# Fitting an antibody to an acidic face of a RidA family protein

How does an antibody grip a surface that water already suits so well? This site on a RidA family protein is rich in carboxylates and amides, with a few nonpolar side chains among them. Any polar group that a binder buries gives up water and needs a suitable partner in return.

Target sequence: MSIERLAGGARGRSRATIHDGRVYTVATAPDTNQNLAGQTAQTLAALDRNLADAGTDKSRILAATVYIVDIGEKDEMDAVWCEWIGPAKNWPQRACVCTGLAGDTLVEITLVAALPD

The binder is an antibody Fv with a heavy and a light chain, each numbered sequentially rather than by an antibody scheme.

Starting design: VH: EVQLVESGGALVQPGRSLRLSCAASGFTDDGFISHWVRQAPGKGLEWVSGISILGYIKGYADSVKGRFTISRDNAKNSLYLQVNSLRAEDTALYYCVKQDLPFRRRGRLLPYESYWGQGTLVTVSS VL: DIVMTQFPLSLPVTPGEPASISCRSSQSLLDSKGNTYLDWYLQKPGQSPQLLIYLVSNRASGVPDRFSGSGSGTDFTLKISRVEAEDVGVYYCMQSLEGLTFGQGTRLEIK

The two are predicted to dock like this:
């Protein structure tokens, strides 16, 4: 089984990889001159594009991990995530953890989604 | 530095349509709930429509349901209101409004902003 | 729909004197997270509305401390401890729990 790779703008990593009916992808906000809610909105929009280019969508997400720099601001990220993910039938397994991120990035999200059968 | 500029208001006959726009500058408005609020001459403030941060959830006042459509384009920092089947009672100054959510950090409420434009005038007259 | 009722609708005040405006909602504005969605706005003559008080009692940036808000549930009050000439305009209470709804407005005028 071959691995498909969707190119991104960064050296040394792919925007998404696809193998065995699974899509693996990650995003951050392109404009970091925003608060956490704004960066989350941009990150989720990038993930929508990545999933669509891989042939799936957010209704098929299996697992997600949300990295934020300040866990005390989790509610701000969650407000945007909950609007984005929608009804309960679309809810993935998810963790949200605090960590350092590069530069002015406040949030980074990695996820695994299923391709249609 | 922060500006909201509405446009698209005009004098029109009943039954006509207009498209109102609001351009934000001095900030990126992705993190705000957005609204249209109108004020008829000499009258108070009336909410017209609202739209969630990502644009998936939309609300309308009963007086405009089925005639007005709100939308947003976060890539362009823009809010829109399509106003159809205009009636005399729709005559008003239409404001664009951007509003924070009540976020907390360690139990303390974060600063809360509400931004309003100058309004764009819609006059519906035969 | 949530109905917002203000009293009084007209408020003539002598400069330097206190002023008080009441607002009542037709239902509680408290949500399950403990936020009460009641704001106060001032619209000065010829200007757009500006936020004075948010979530019952929090002064917006740049608002003088002579303005204060209080209340709970369905009953709310805006107080101005000493009215100044620059305070003239129309004051609105607003709920933001379900859409937005404004009170009728209270016109504050200098006698």
């Amino acid at each position: 089984m071959s691995i498909e790779r969707l190119a991104g703008g960064a050296r040394g990593r792919s925007r998404a990889t696809i193998h065995d009916g699974r899509v693996y992808t990650v995003a951050t906000a392109p404009d970091t001159n925003q608060n956490l809610a704004g960066q989350t909105a941009q990150t989720l929009a990038a993930l929508d594009r990545n999933l669509a280019d891989a042939g799936t969508d957010k209704s098929r997400i299996l697992a997600a991990t949300v990295y934020i720099v300040d866990i005390g601001e989790k509610d701000e990220m969650d407000a945007v995530w909950c609007e984005w993910i929608g009804p309960a039938k679309n809810w993935p397994q998810r963790a949200c953890v605090c960590t350092g991120l590069a530069g002015d990035t406040l949030v980074e999200i990695t996820l695994v989604a299923a391709l249609p059968d | 530095e922060v500006q909201l500029v509405e446009s698209g208001g005009a004098l029109v006959q009943p039954g006509r349509s207009l498209r109102l726009s609001c351009a934000a500058s001095g900030f990126t408005d992705d993190g705000f709930i957005s609204h249209w609020v109108r004020q008829a001459p000499g009258k108070g403030l009336e909410w017209v429509s609202g739209i969630s941060i990502l644009g998936y959830i939309k609300g309308y006042a009963d007086s405009v349901k089925g005639r007005f459509t709100i939308s947003r384009d976060n890539a362009k920092n823009s809010l829109y209101l399509q106003v159809n089947s205009l009636r005399a009672e729709d005559t008003a100054l239409y404001y664009c409004v951007k509003q924070d959510l009540p976020f907390r950090r360690r139990g303390r409420l974060l600063p809360y902003e509400s931004y309003w434009g100058q309004g764009t005038l819609v006059t519906v007259s035969s | 729909d949530i109905v917002m009722t203000q009293f009084p609708l007209s408020l003539p005040v002598t400069p330097g004197e206190p002023a008080s405006i009441s607002c009542r909602s037709s239902q509680s504005l408290l949500d399950s997270k403990g936020n009460t969605y009641l704001d106060w706005y001032l619209q000065k003559p010829g200007q757009s509305p500006q936020l004075l008080i948010y979530l019952v009692s929090n002064r917006a940036s740049g608002v003088p401390d002579r303005f204060s808000g209080s209340g709970s549930g369905t009953d709310f009050t805006l107080k101005i401890s000493r009215v100044e000439a620059e305070d003239v305009g129309v004051y609105y209470c607003m709920q933001s729990l379900e859409g937005l709804t404004f009170g009728q407005g209270t016109r504050l005028e200098i006698k």

All structures and binding effects described here come from computation, and none is a laboratory finding. Each mutant is made from, and compared with, the best design so far, called the template.

## The heavy CDR-H2 loop

Q: The starting design cannot be placed reliably on the target, so the partners of heavy S52 are unknown. What does heavy S52N do?

A: Predicted binding is reduced, and S52 stays. The mutant has no dependable pose either, so contacts cannot explain why the amide fares worse than the hydroxyl.

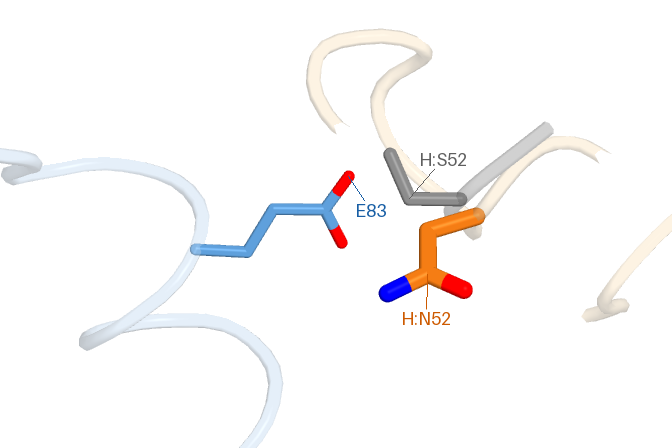
Heavy S52N is shown near target E83, with the old side chain gray, the new one orange and target residues blue. Dashes in these pictures mark polar contacts in a single prediction; only those that persist from model to model count as bonds in the text.

Q: The partners of heavy L54 are equally uncertain. How does heavy L54P fare?

A: Predicted affinity is lower, and the template keeps leucine. The placement remains unresolved. Proline restricts the backbone and removes its NH, which may not suit this loop.

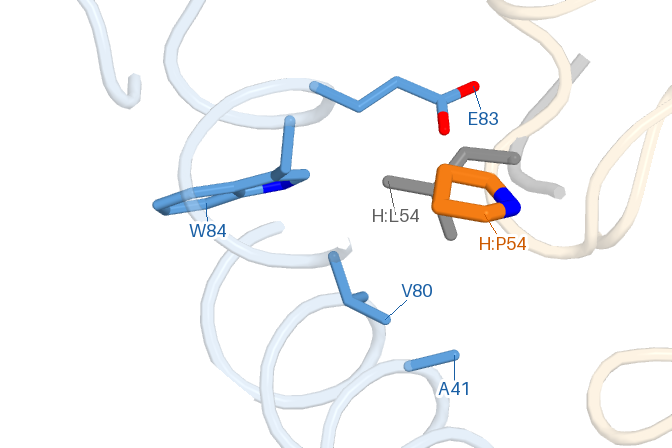
Heavy L54P is shown with target A41, V80, E83 and W84.

## The heavy CDR-H1 loop

Q: Heavy G31 also has no contacts that can be assigned. What follows from adding a methyl group with heavy G31A?

A: Predicted binding is improved, and this mutant becomes the template. The complex now has a credible pose, in which heavy A31 rests against target A37. The methyl probably supplies a small nonpolar contact, and alanine may also steady a loop that glycine leaves flexible.

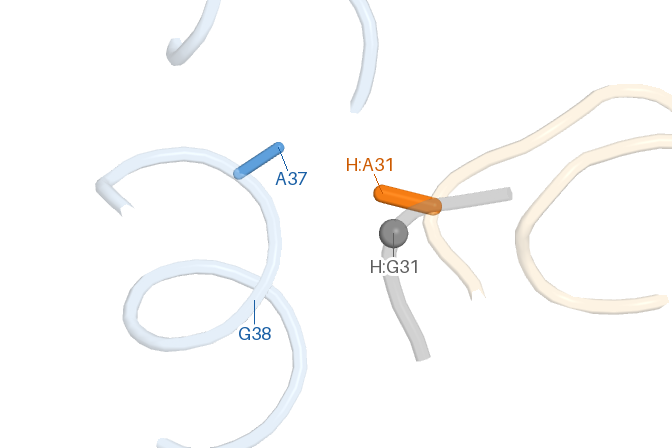
Heavy G31A is shown with target A37 and G38.

Q: In this pose, heavy D29 lies against target Q34 and G38 and hydrogen-bonds to both the backbone and the side chain of target N35. What happens with heavy D29P?

A: The mutant has lower predicted affinity and is set aside. Its position on the target becomes uncertain. Proline's side chain cannot accept hydrogen bonds, so the edit plausibly removes a polar anchor.

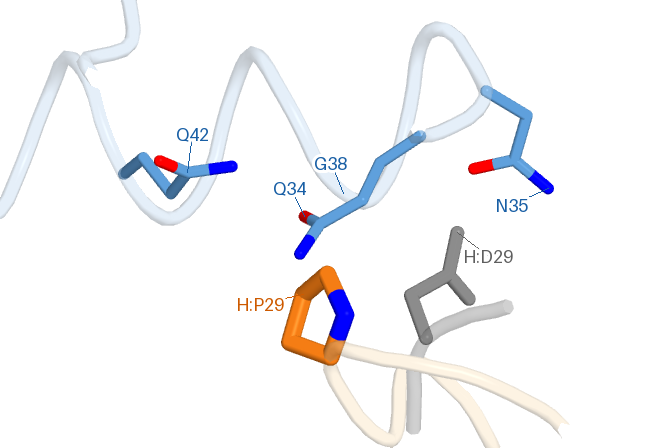
Heavy D29P is shown with target Q34, N35, G38 and Q42.

## CDR-H2 and the helix around target E83

Q: Heavy G55 hydrogen-bonds through its backbone to target E83. What is the effect of giving it a side chain, as in heavy G55H?

A: The edit reduces predicted binding, so glycine stays. No reliable pose emerges. Glycine allows backbone angles that other residues find costly, and the loop may need those to face target E83.

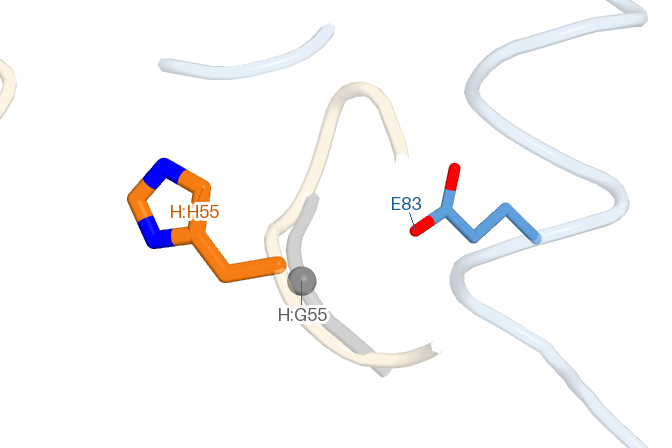
Heavy G55H is shown with target E83.

Q: Heavy G55K puts a positive charge at that same backbone contact with target E83. How does it compare with the template?

A: Predicted affinity is far lower, and the template stands. The binder again lacks a settled position. Since both histidine and lysine do poorly, the absence of a side chain seems to matter more here than an opposite charge.

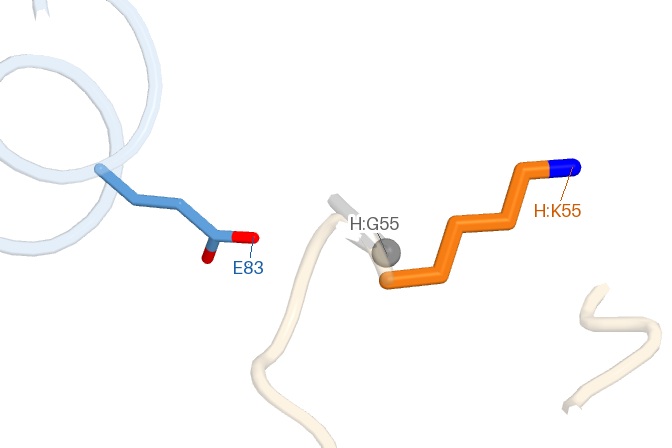
Heavy G55K is shown with target E83.

Q: Heavy L54 nestles among target A41, V80, E83 and W84, and its backbone hydrogen-bonds to that glutamate. What comes of heavy L54N?

A: Predicted binding is greatly reduced, and the edit is dropped. There is no trustworthy pose to inspect. Asparagine is branched like leucine but polar, and probably makes a poor partner for this largely nonpolar patch.

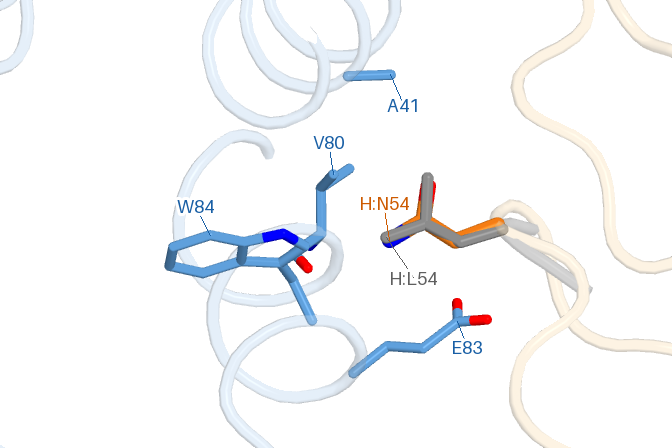
Heavy L54N is laid onto the template's pose, with target A41, V80, E83 and W84.

Q: Heavy Y56 lies against target E83 and W84, hydrogen-bonds to target K58, and adds another backbone hydrogen bond to E83. What does heavy Y56R bring?

A: It brings much lower predicted affinity, so tyrosine remains. The new contacts cannot be determined. Arginine gives up the aromatic ring beside target W84 and may be repelled by target K58, either of which could outweigh attraction to the glutamate.

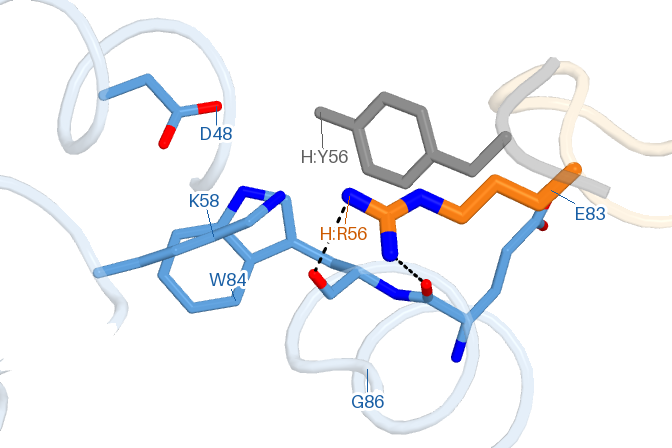
Heavy Y56R is shown with target D48, K58, E83, W84 and G86.

## The contacts from target Q34 to A41

Q: Heavy D29 still touches target Q34 and G38 and hydrogen-bonds to target N35. What if it is shortened by heavy D29A?

A: Predicted binding is reduced, and aspartate is retained. Heavy A29 makes a backbone hydrogen bond to target Q34 and touches target Q42, but the bonds to N35 are gone. Heavy L54 also loses contact with target A41. As with proline, the missing carboxylate is a likely cause, and it may help position the binder beyond its own loop.

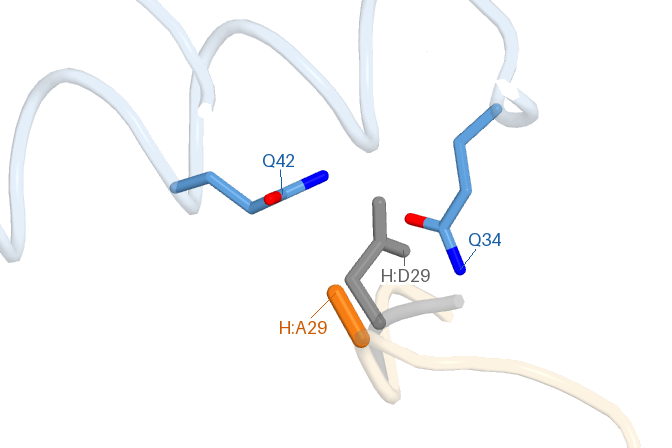
Heavy D29A is shown with target Q34 and Q42, with the old binder laid onto the new pose.

Q: Heavy L54F offers an aromatic ring where leucine meets target A41, V80, E83 and W84. Which way does the prediction move?

A: Predicted affinity is far lower, leaving the template as it is. This mutant cannot be placed with confidence. Nonpolar character alone appears insufficient: taken with proline and asparagine, phenylalanine suggests that leucine's size and shape matter too.

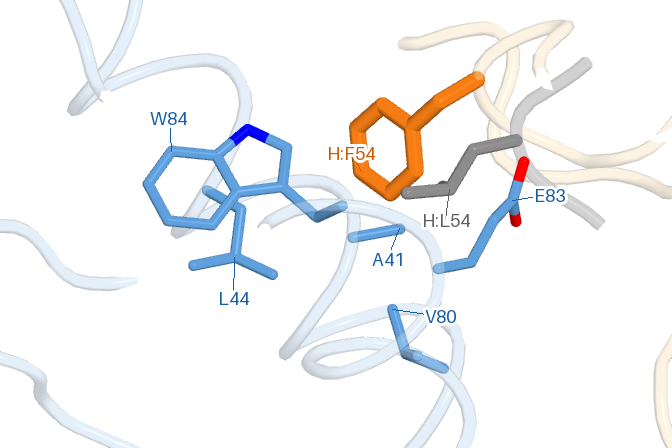
Heavy L54F is shown with target A41, L44, V80, E83 and W84.

## CDR-H3 and the acidic stretch

Q: Heavy R105 lies against target E73 and forms salt bridges with target E73 and E76. What results from heavy R105Y?

A: Predicted affinity is higher, and the edit joins G31A in the template. Heavy Y105 hydrogen-bonds to target D70 and lies along D70, G72 and E73, while heavy R104 gains a backbone hydrogen bond to target D75. Exposed salt bridges often yield little net energy because water competes for both charges. The ring's packing and the new hydrogen bonds may more than repay their loss.

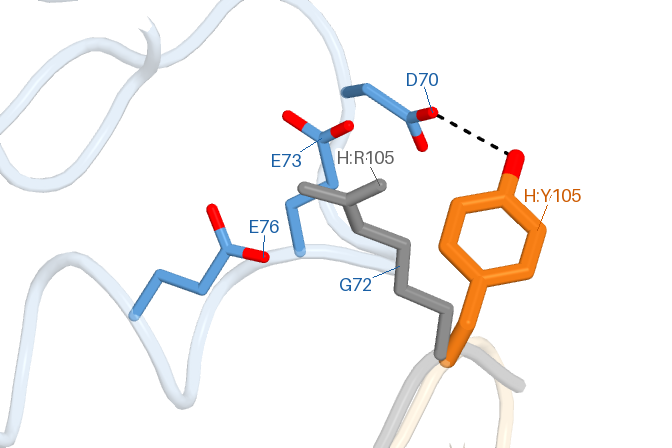
Heavy R105Y is shown with target D70, G72, E73 and E76.

## Polar contacts of CDR-H1 and CDR-H2

Q: Heavy T28 only grazes target N33, Q34 and N35. What does heavy T28K change?

A: Predicted binding is improved, and K28 is carried forward. The lysine settles against target N33 and N35. The contact between heavy A31 and target A37, which has lapsed in the preceding template, returns, although heavy D29 loses its hydrogen bond to the target N35 side chain. No salt bridge appears, so lysine's reach is a likelier explanation than charge pairing.

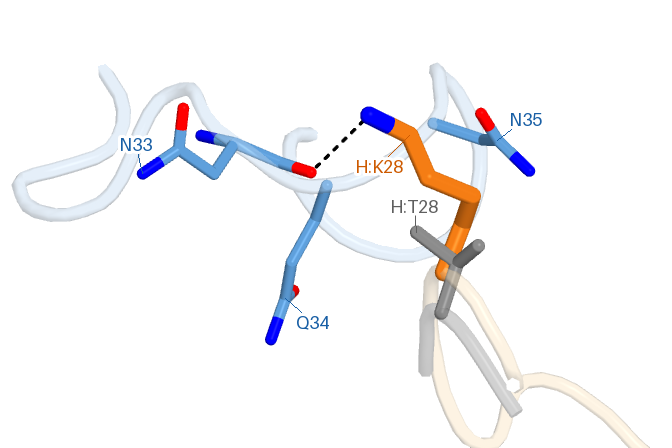
Heavy T28K is shown with target N33, Q34 and N35.

Q: In this template, heavy S52 hydrogen-bonds to target E83. How does heavy S52N behave in the new setting?

A: Once more predicted affinity is lower, and serine stays. Heavy N52 touches target E83 without making the hydrogen bond. Asparagine can donate such bonds, but its donor probably sits at an unsuitable distance or angle.

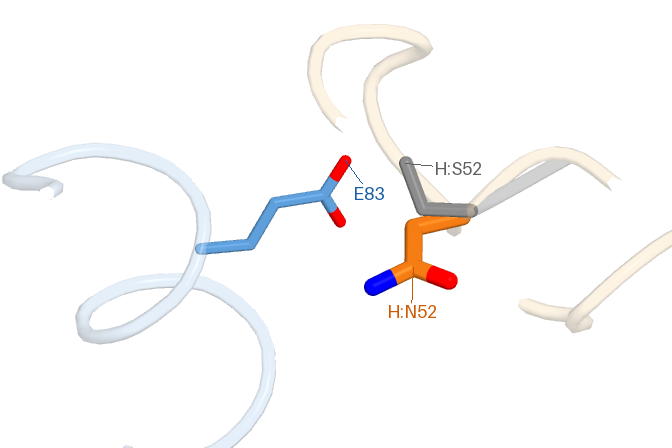
Heavy S52N is shown with target E83.

Q: Heavy S52Q replaces the hydroxyl bonded to target E83 with an amide on a longer, more flexible arm. What is the result?

A: Predicted binding is sharply reduced, and the edit is not kept. Heavy Q52 also touches target E83 without bonding to it, and heavy I57 now meets that glutamate. In CDR-H1, heavy D29 regains its bond to the target N35 side chain but loses those to the backbone of target N35 and G38, and heavy A31 leaves target A37. The extra length seems to shift the binder enough to disturb another loop.

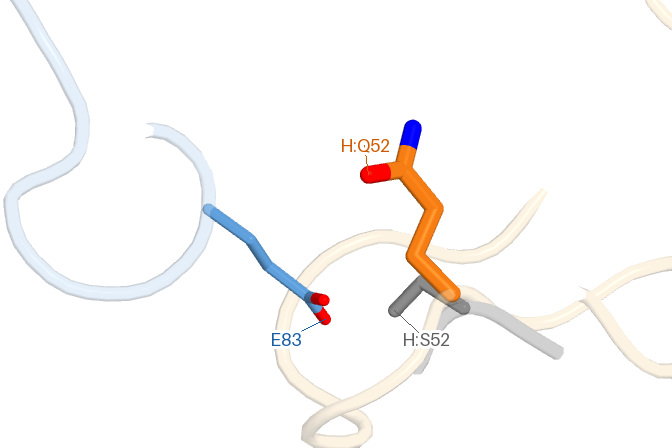
Heavy S52Q is shown with target E83.

Q: The template's heavy D29 touches target Q34 and G38 and hydrogen-bonds to the backbone of target N35 and G38. What about heavy D29L, similar in shape but nonpolar?

A: This mutant's predicted affinity is much lower, so D29 stays. Heavy L29 finds no lasting partner, heavy K28 loses target N35, and heavy A31 loses target A37. Like proline and alanine, leucine has no side-chain acceptor, which supports the idea that aspartate's hydrogen bonds hold this loop against the target.

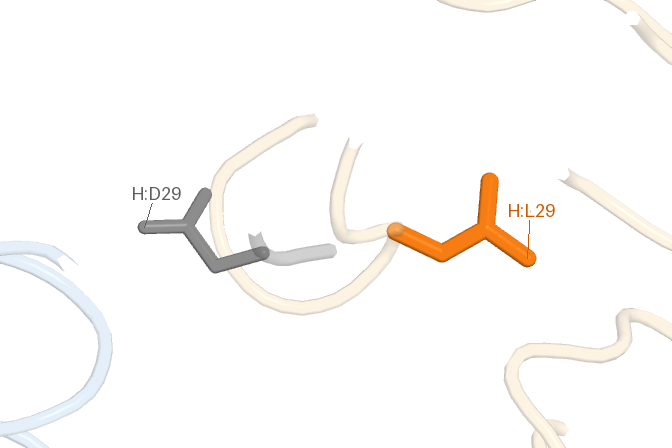
Heavy D29L is shown with the old binder laid onto the new pose.

## The whole interface

The best design carries heavy T28K/G31A/R105Y and an unchanged light chain. Its predicted binding is greatly improved over the start, and its interface is modelled with confidence.

Final design: VH: EVQLVESGGALVQPGRSLRLSCAASGFKDDAFISHWVRQAPGKGLEWVSGISILGYIKGYADSVKGRFTISRDNAKNSLYLQVNSLRAEDTALYYCVKQDLPFRYRGRLLPYESYWGQGTLVTVSS VL: DIVMTQFPLSLPVTPGEPASISCRSSQSLLDSKGNTYLDWYLQKPGQSPQLLIYLVSNRASGVPDRFSGSGSGTDFTLKISRVEAEDVGVYYCMQSLEGLTFGQGTRLEIK

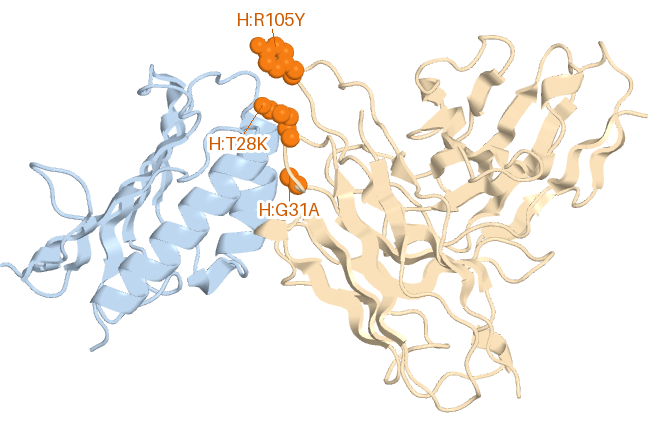
The final complex is shown with the target pale blue, the binder pale orange and the side chains of heavy T28K/G31A/R105Y as orange spheres.

In CDR-H1, the predictions favor the long heavy K28 beside target N33 and N35, the heavy D29 carboxylate against the target backbone, and the small heavy A31 against target A37.

In CDR-H2, they favor surrounding target E83 with hydrogen bonds from the short heavy S52 side chain and the backbone of heavy I53 through Y56. Among the residues tried, heavy position 54 prefers leucine for the patch of target A41, V80 and W84, position 55 prefers glycine, and position 56 prefers tyrosine.

In CDR-H3, they favor a ring with a hydroxyl at heavy 105. Nearby, heavy F103 covers target D75, E76 and A79, the heavy R104 backbone bonds to target D75, and heavy R106 forms a salt bridge with target D70, though no mutant tests these neighbors.

The predictions argue against removing the heavy D29 carboxylate, lengthening heavy S52, or making heavy L54 polar, rigid or bulkier. They also discourage positive side chains at heavy 55 and 56: on this acidic surface, local fit and well-placed hydrogen bonds appear to count for more than opposite charge alone.